# Substitutions in a minibinder against a DUF6318 family protein

The starting design was a 72-residue minibinder modelled against a DUF6318 family protein from an unclassified Modestobacter. Its two helices lay across the target's strands, and its N-terminal loop reached toward the target's helices.

Target sequence: MAIAVLGACSRGEAANETLPDASSSVTAAHPIELGPADLPLPAVAQERTAEGFSAFAEYYISLINRLQNDLDSTHLRQFSRNCDTCDRLAADADSDSLAGYRYDGGELTIAAIAPVALTDEQAEIAFTIDQAAYSVIDASGRPVEGLSAAQMTGLPAGMIGVWTGDHWVVTNLSFG

Starting design: MEIIKDGEDGASEELLELLTRIFKRLSKRYFAEMEEAKKDEEKLEKLIEEFIKVTELFVEKFVNWYKNMKKQ

Predicted structure:
Amino acid sequence: MAIAVLGACSRGEAANETLPDASSSVTAAHPIELGPADLPLPAVAQERTAEGFSAFAEYYISLINRLQNDLDSTHLRQFSRNCDTCDRLAADADSDSLAGYRYDGGELTIAAIAPVALTDEQAEIAFTIDQAAYSVIDASGRPVEGLSAAQMTGLPAGMIGVWTGDHWVVTNLSFG
Amino acid sequence: MEIIKDGEDGASEELLELLTRIFKRLSKRYFAEMEEAKKDEEKLEKLIEEFIKVTELFVEKFVNWYKNMKKQ
């Protein structure tokens, strides 16, 4: 739902006038929005560098925090590909949203972070993460049994991402 | 929301493999950079200090987490 931005018409030309008939049905002048309009992907995270992936990893964790507040998995899915943990977090939020559930607490905070290990194919980062105590609250305002946890601190975590050509996506995410 | 999916051996083993691989790659990079910087004392000292910090993070967090995972 984050419409944004488009103000990207720096040179709004329809470029493919010469393409035969097929191109007449394609209008790709609208750039893809990266992240929610009120929490866009930072410029530094849009660089194919170790520093860029480090910033992207912090941003992805902030998207998990946003997901806990609005249960809208659109942007968590936008920034992952073939990532089982990412898909589970998104699916859990989708299921809880359909049930009318809300989340209380659970904020994730990166506590320590290692340098990125960058290769030609991917980037990898290890960090520790804290999670505030949380509850899942049902549509009647009562805690859902079995869906609460106390605060956790110092959990090991790791993330792998790949560069798509213009931004990073997470392909593996693990928490200890 | 629940970020850790239960104590199945597969999930903990996957994280262990990832952390180990990352540490091995960082170590290889730091050793290569230290070799390249061996005649630049200031740069070498900085690399060694950085590597010590990385190693402390991995060893302390890995050892504590591993001990907790193995202890009933």

Binder L15, L18, L19, I22 and L26 in helix 1, with V54, L57 and F58 in helix 2, covered a largely nonpolar surface, while R21 and R25 formed salt bridges with target E124. Each variant was made from, and compared with, the working design, meaning the best so far. All structures and changes in binding were computed, not measured.

## E2D and L15Y

The backbone of binder E2 hydrogen-bonded to target R88, and L15 rested against target P156, A157, S174 and F175. With both substitutions, the modelled interface deteriorated. D2 kept the bond, but Y15 touched only target G176 and the binder shifted, suggesting that tyrosine fitted the leucine's site poorly.

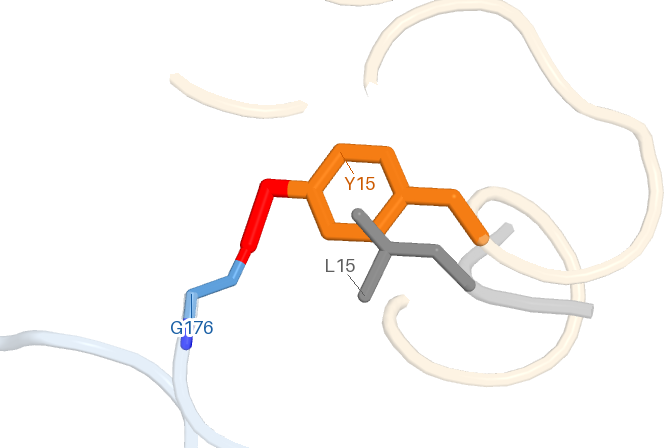
L15Y beside target G176, with the old binder overlaid on the new pose (old side chain gray, new orange, target blue). Only one of the repeated predictions is pictured each time, with dashes for its possible hydrogen bonds; the discussion ignores those that don't recur across predictions.

## M1E and R21V

Binder M1 nestled among target L67, Q68, L89 and Y103, while R21 paired with target E124. The modelled interface deteriorated sharply, and no reliable pose emerged. A charge in a mostly nonpolar pocket, the loss of a salt bridge, or both may have been responsible.

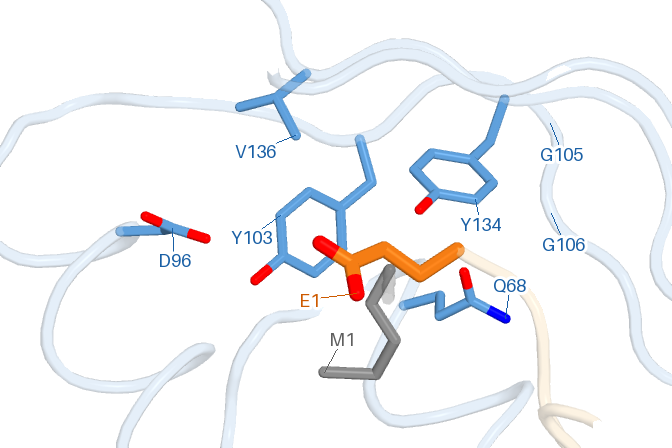
M1E overlaid on the earlier pose, near target Q68, D96 and Y103.

## L18W and F58I

Binder L18 lay on target G158 and I160, and F58 on target A126. This pair caused a large deterioration in the modelled interface, leaving the binder's placement uncertain. Tryptophan may have crowded the strand, or isoleucine may have left a gap.

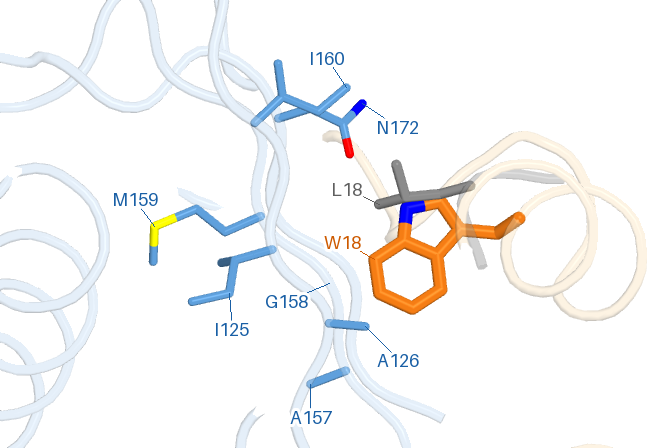
L18W overlaid on the earlier pose, near target A126, G158 and I160.

## E14R and R25K

In helix 1, E14 had no steady target contact, whereas R25 touched target A117 and T119 and paired with E124. The modelled interface improved, and both substitutions were carried forward. K25 kept A117 and the salt bridge but lost T119, and R14 found no lasting partner, so the contacts did not explain the gain.

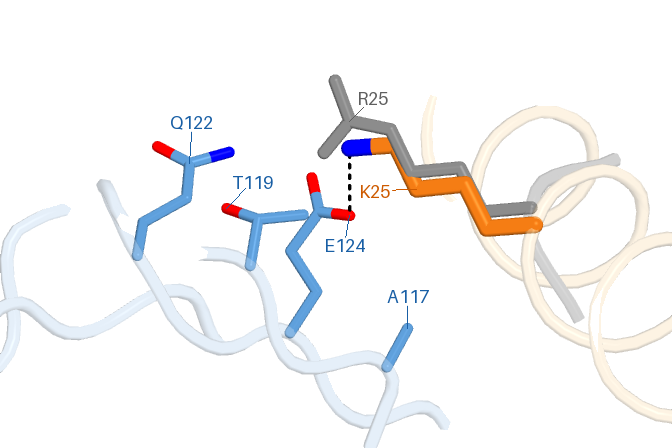
R25K beside target A117, T119, Q122 and E124.

## M1L and L19R

Binder M1 occupied the pocket by target L67, and L19 touched target A126. Here the modelled interface deteriorated greatly. L1 lost L67 but kept its other partners, while R19 added target P156 and hydrogen bonds to the backbone of F127 and A157. Those bonds may not have repaid the cost of burying a charge.

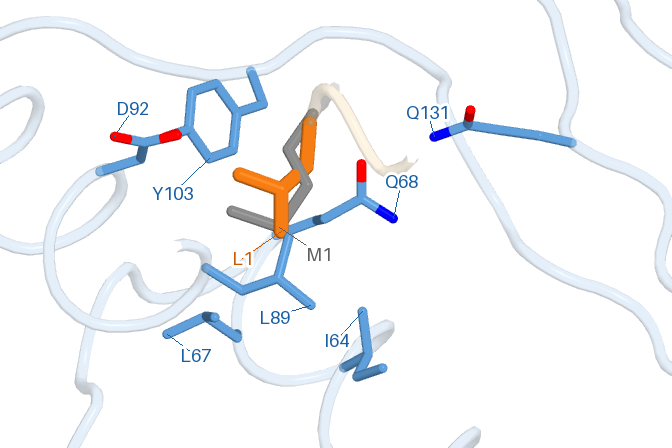
M1L among target L67, Q68, L89 and Y103.

## L26M and F58H

Binder L26 covered target P115 and A117, and F58 met target A126. A severe deterioration of the modelled interface followed, with no dependable pose. Polar histidine may have suited this nonpolar patch poorly, although its effect could not be separated from that of methionine.

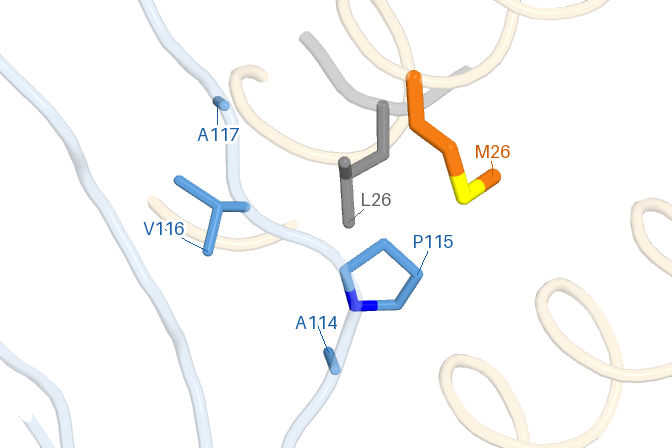
L26M beside target A114, P115, V116 and A117.

## L19F and L26Y

Aromatic rings replaced two helix 1 leucines, L19 on target A126 and L26 on target P115 and A117. The modelled interface deteriorated markedly, and the binder could not be placed with confidence. The rings may have kept the helix from lying close to the strands.

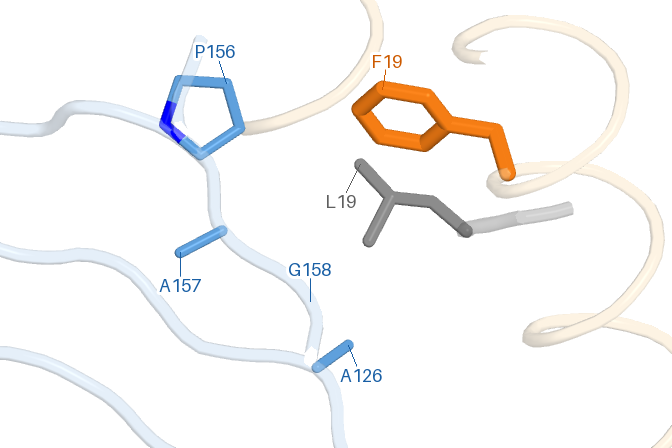
L19F overlaid on the earlier pose, near target A126, P156 and A157.

## E33L and K61M

E33 in helix 1 made no steady target contact, and K61 in helix 2 touched only target T128. The modelled interface improved, and this variant became the working design. M61 spread over target A126, F127, T128 and P156, while binder I3 gained target L155 and binder L57 gained target I113. A flexible, uncharged chain probably suited this patch better than lysine, though L33, still without a steady partner, may have helped indirectly.

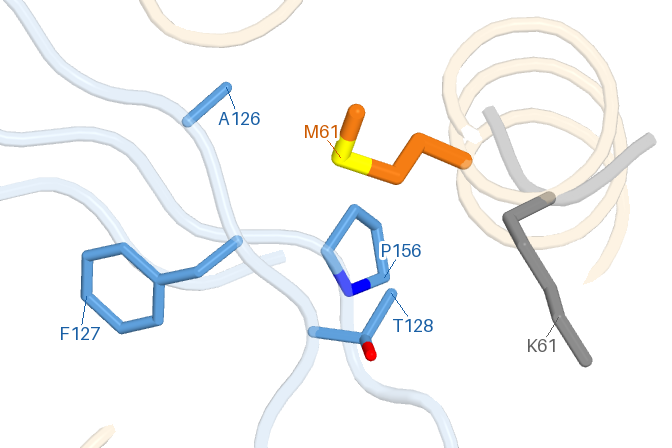
K61M beside target A126, F127, T128 and P156.

## I3W and W65Y

Binder I3 sat against target L108, Q131, L155 and F175, while W65 only grazed target P156 and G176. The modelled interface deteriorated. W3 kept its backbone bond to target R88 but lost its packing, and Y65 merely brushed P156. Binder M1 also lost its hydrogen bonds, so tryptophan may have displaced the loop, despite a new salt bridge between binder D6 and R88.

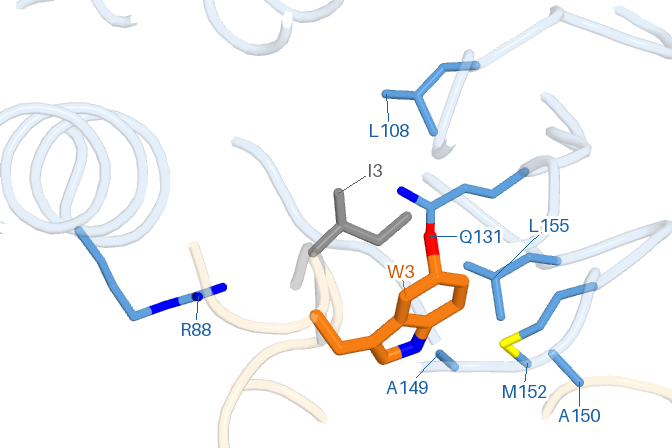
I3W near target R88, L108, Q131 and L155.

## M1Y and K25F

Binder M1 filled the pocket by target Y103, and K25 touched target A117 and paired with E124. The modelled interface was about as good as before, and the working design stood. Y1 added contacts with target I64 and Y134 and hydrogen bonds to the backbone of G105 and G106, while F25 gave up the salt bridge. Gain and loss may have cancelled, or both may have been small.

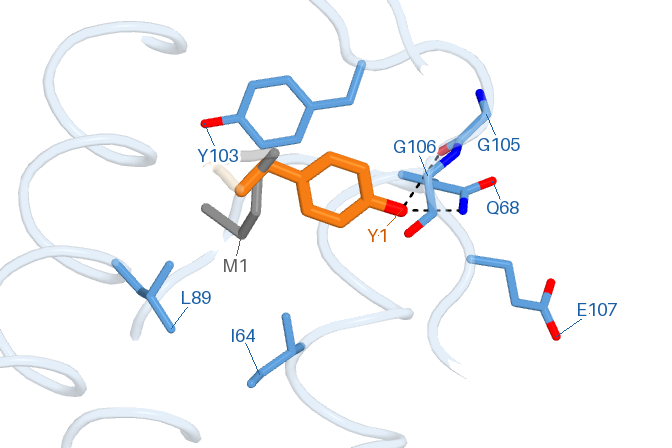
M1Y among target I64, Q68, Y103, G105 and G106.

## L19F and I22L

Binder L19 now only skimmed target A126, P156 and A157, and I22 lay along target E124, I125 and A126. These substitutions made the modelled interface deteriorate. F19 pressed on A126 and P156 and L22 added target A117, but binder I4, L15 and L26 each lost a contact. Extra bulk at the centre may have loosened the surrounding fit.

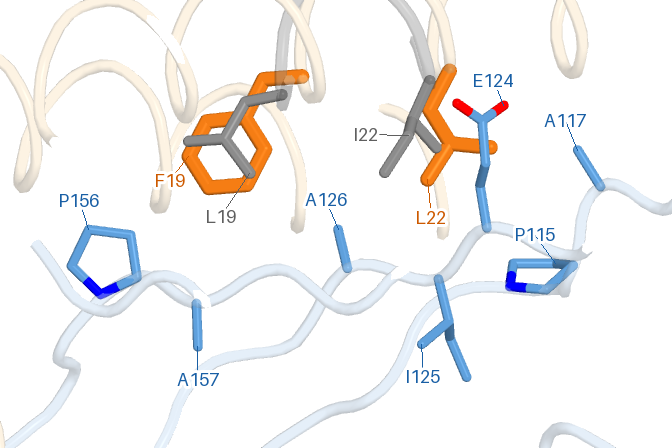
I22L and L19F near target A117, E124, A126 and P156.

## E2Q and L26E

Binder E2 held target R88 through its backbone, and L26 covered target P115 and A117. The modelled interface deteriorated. Q2 preserved the bond, but E26 retained only P115, and binder K25 also lost A117. A carboxylate was probably a poor match for proline and alanine.

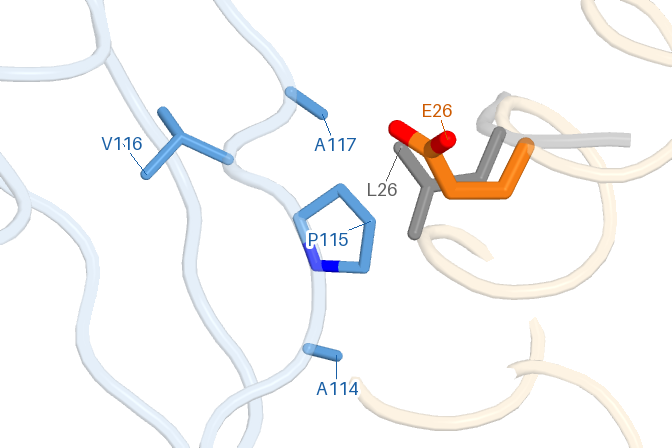
L26E beside target A114, P115, V116 and A117.

## K5Y and K25W

Binder K5 leaned on target R88, while K25 met target A117 and E124. No clear change in the modelled interface resulted, and neither substitution was kept. Y5 still touched R88, and W25 retained A117 without the salt bridge, suggesting that this charge pair was dispensable.

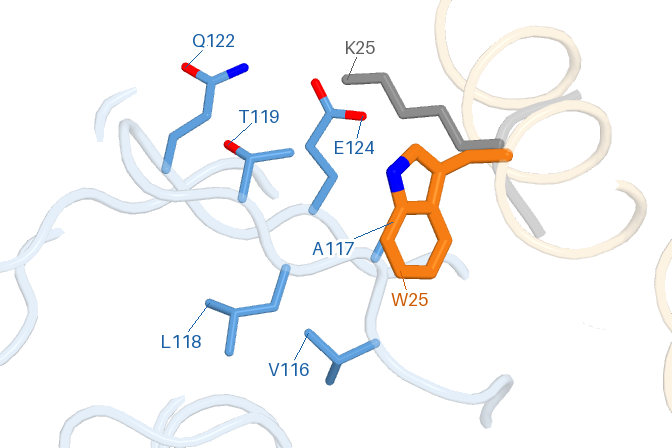
K25W near target A117, T119, Q122 and E124.

## M1Q and K5R

In the binder's loop, M1 sat by target L67 and Y103, and K5 against target R88. The modelled interface held roughly level, leaving the working design in place. Q1 traded its pocket contacts for a backbone bond to target Y134, while R5 reached target L155, F175 and G176 and binder I4 took over target L108. The loop apparently had another, comparable arrangement.

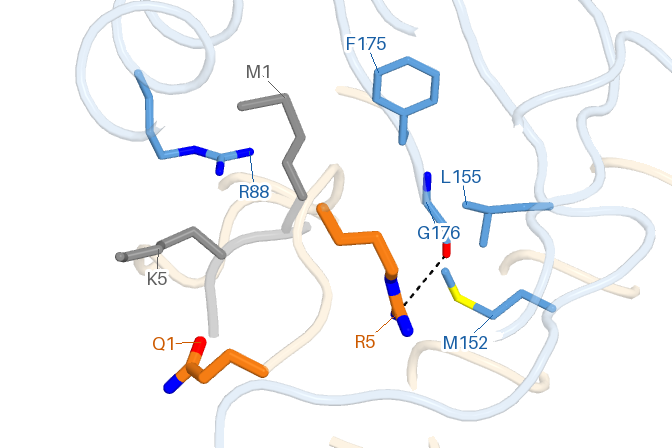
M1Q and K5R, with the old binder overlaid on the new pose and target R88, L155, F175 and G176 shown.

## M1I and E2Q

Besides filling its pocket, binder M1 made backbone bonds to target Q68 and Q131, as E2 did to target R88. The modelled interface neither improved nor deteriorated appreciably, and the variant was set aside. I1 lost target L67, but those bonds all survived, consistent with their not requiring the original side chains.

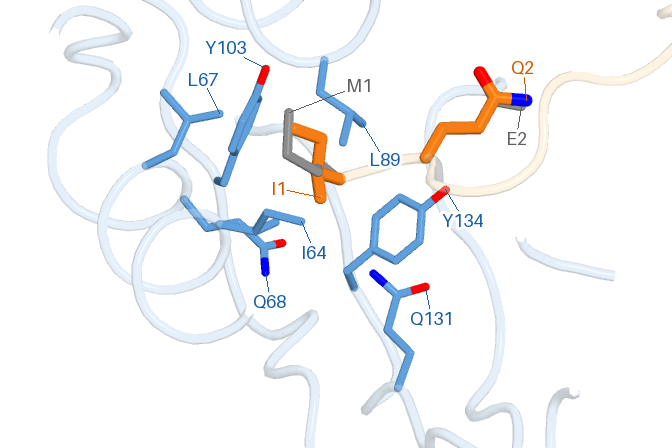
M1I and E2Q near target L67, Q68, Y103 and Q131.

## L18F and L26P

Binder L18 rested on target G158 and I160, and L26 on target P115 and A117. The modelled interface deteriorated steeply. F18 added target E124, I125 and A126, but P26 made no steady contact, and binder I3, L15 and K25 each lost one. Proline lacks a backbone amide hydrogen and may have distorted helix 1, although crowding by F18 was also possible.

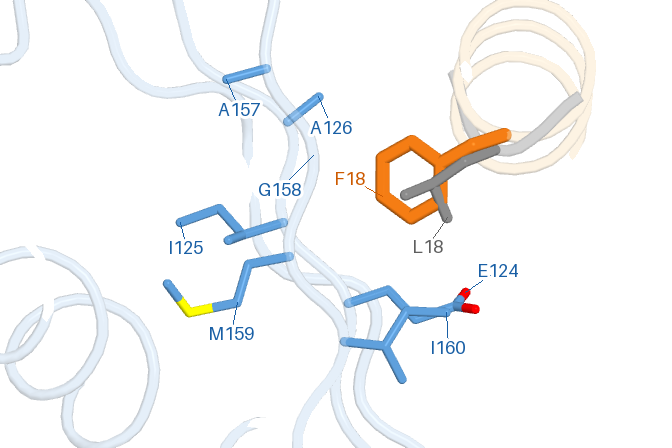
L18F beside target E124, A126, G158 and I160.

## L19R and L57E

Binder L19 lightly touched target A126, P156 and A157, and L57 spanned target A112, I113 and A114. The result was a large deterioration of the modelled interface. R19 met A126 and bonded to the backbone of target F127, E57 kept only A114, and binder F58 lost A114 and A126. Both charges were probably costly on this nonpolar surface.

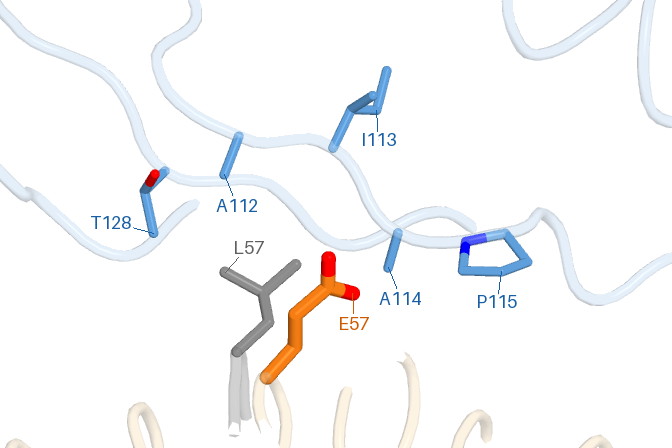
L57E beside target A112, I113, A114 and T128.

## I3T and R21L

Binder I3 contacted target L108, Q131, L155 and F175, and R21 paired with target E124. The modelled interface came out about even, and neither substitution was adopted. T3 kept only its backbone bond to target R88, L21 scarcely reached E124, and binder M1 lost its hydrogen bonds. Binder I4 picked up L108 and R88, which may have compensated.

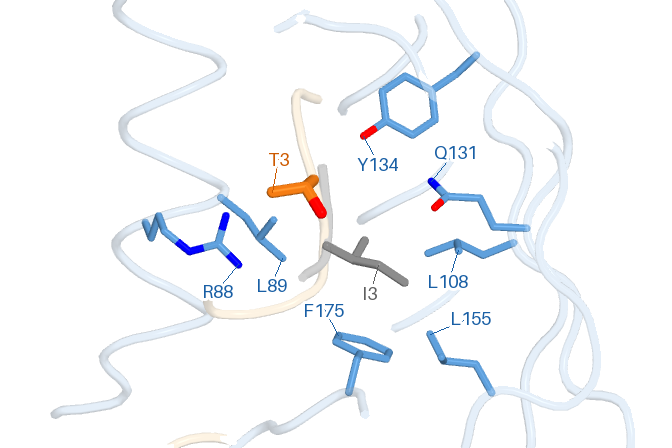
I3T near target R88, L108, Q131 and F175.

## The design carrying E14R, R25K, E33L and K61M

The best design overall combined these four substitutions, and its modelled interface was confidently placed and greatly improved over the start.

Final design: MEIIKDGEDGASERLLELLTRIFKKLSKRYFALMEEAKKDEEKLEKLIEEFIKVTELFVEMFVNWYKNMKKQ

Beyond the packing around binder M61, its contacts included a salt bridge from binder E8 to target R88 and hydrogen bonds from binder N64 and N68 to the backbone of target G154 and G176, respectively.

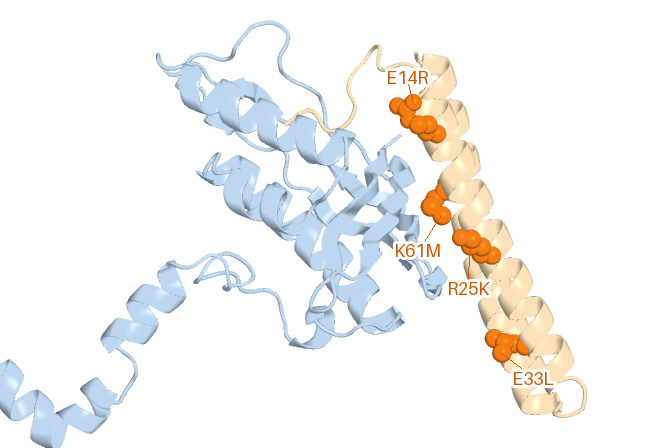
The final complex, with the target pale blue, the binder pale orange and side chains that differ from the start as orange spheres.

## What the predictions favored

The predictions favored a close, uncharged fit over the target surface around A114, P115, A126 and P156. The binder supplied it with leucines at 15, 18, 19, 26 and 57, isoleucine at 22, phenylalanine at 58 and flexible, nonpolar methionine at 61. Because substitutions came in pairs, these individual preferences remained inferences.

The edges were more permissive. Position 1 accepted tyrosine, glutamine or isoleucine, the loop kept backbone bonds to target R88 in several arrangements, and either salt bridge to target E124 could be lost without a clear net cost. The predictions argued against charges at binder positions 19, 26 and 57, aromatic rings at 15, 18, 19 and 26, proline within helix 1 and replacement of F58, and possibly against glutamate at 1 and tryptophan at 3.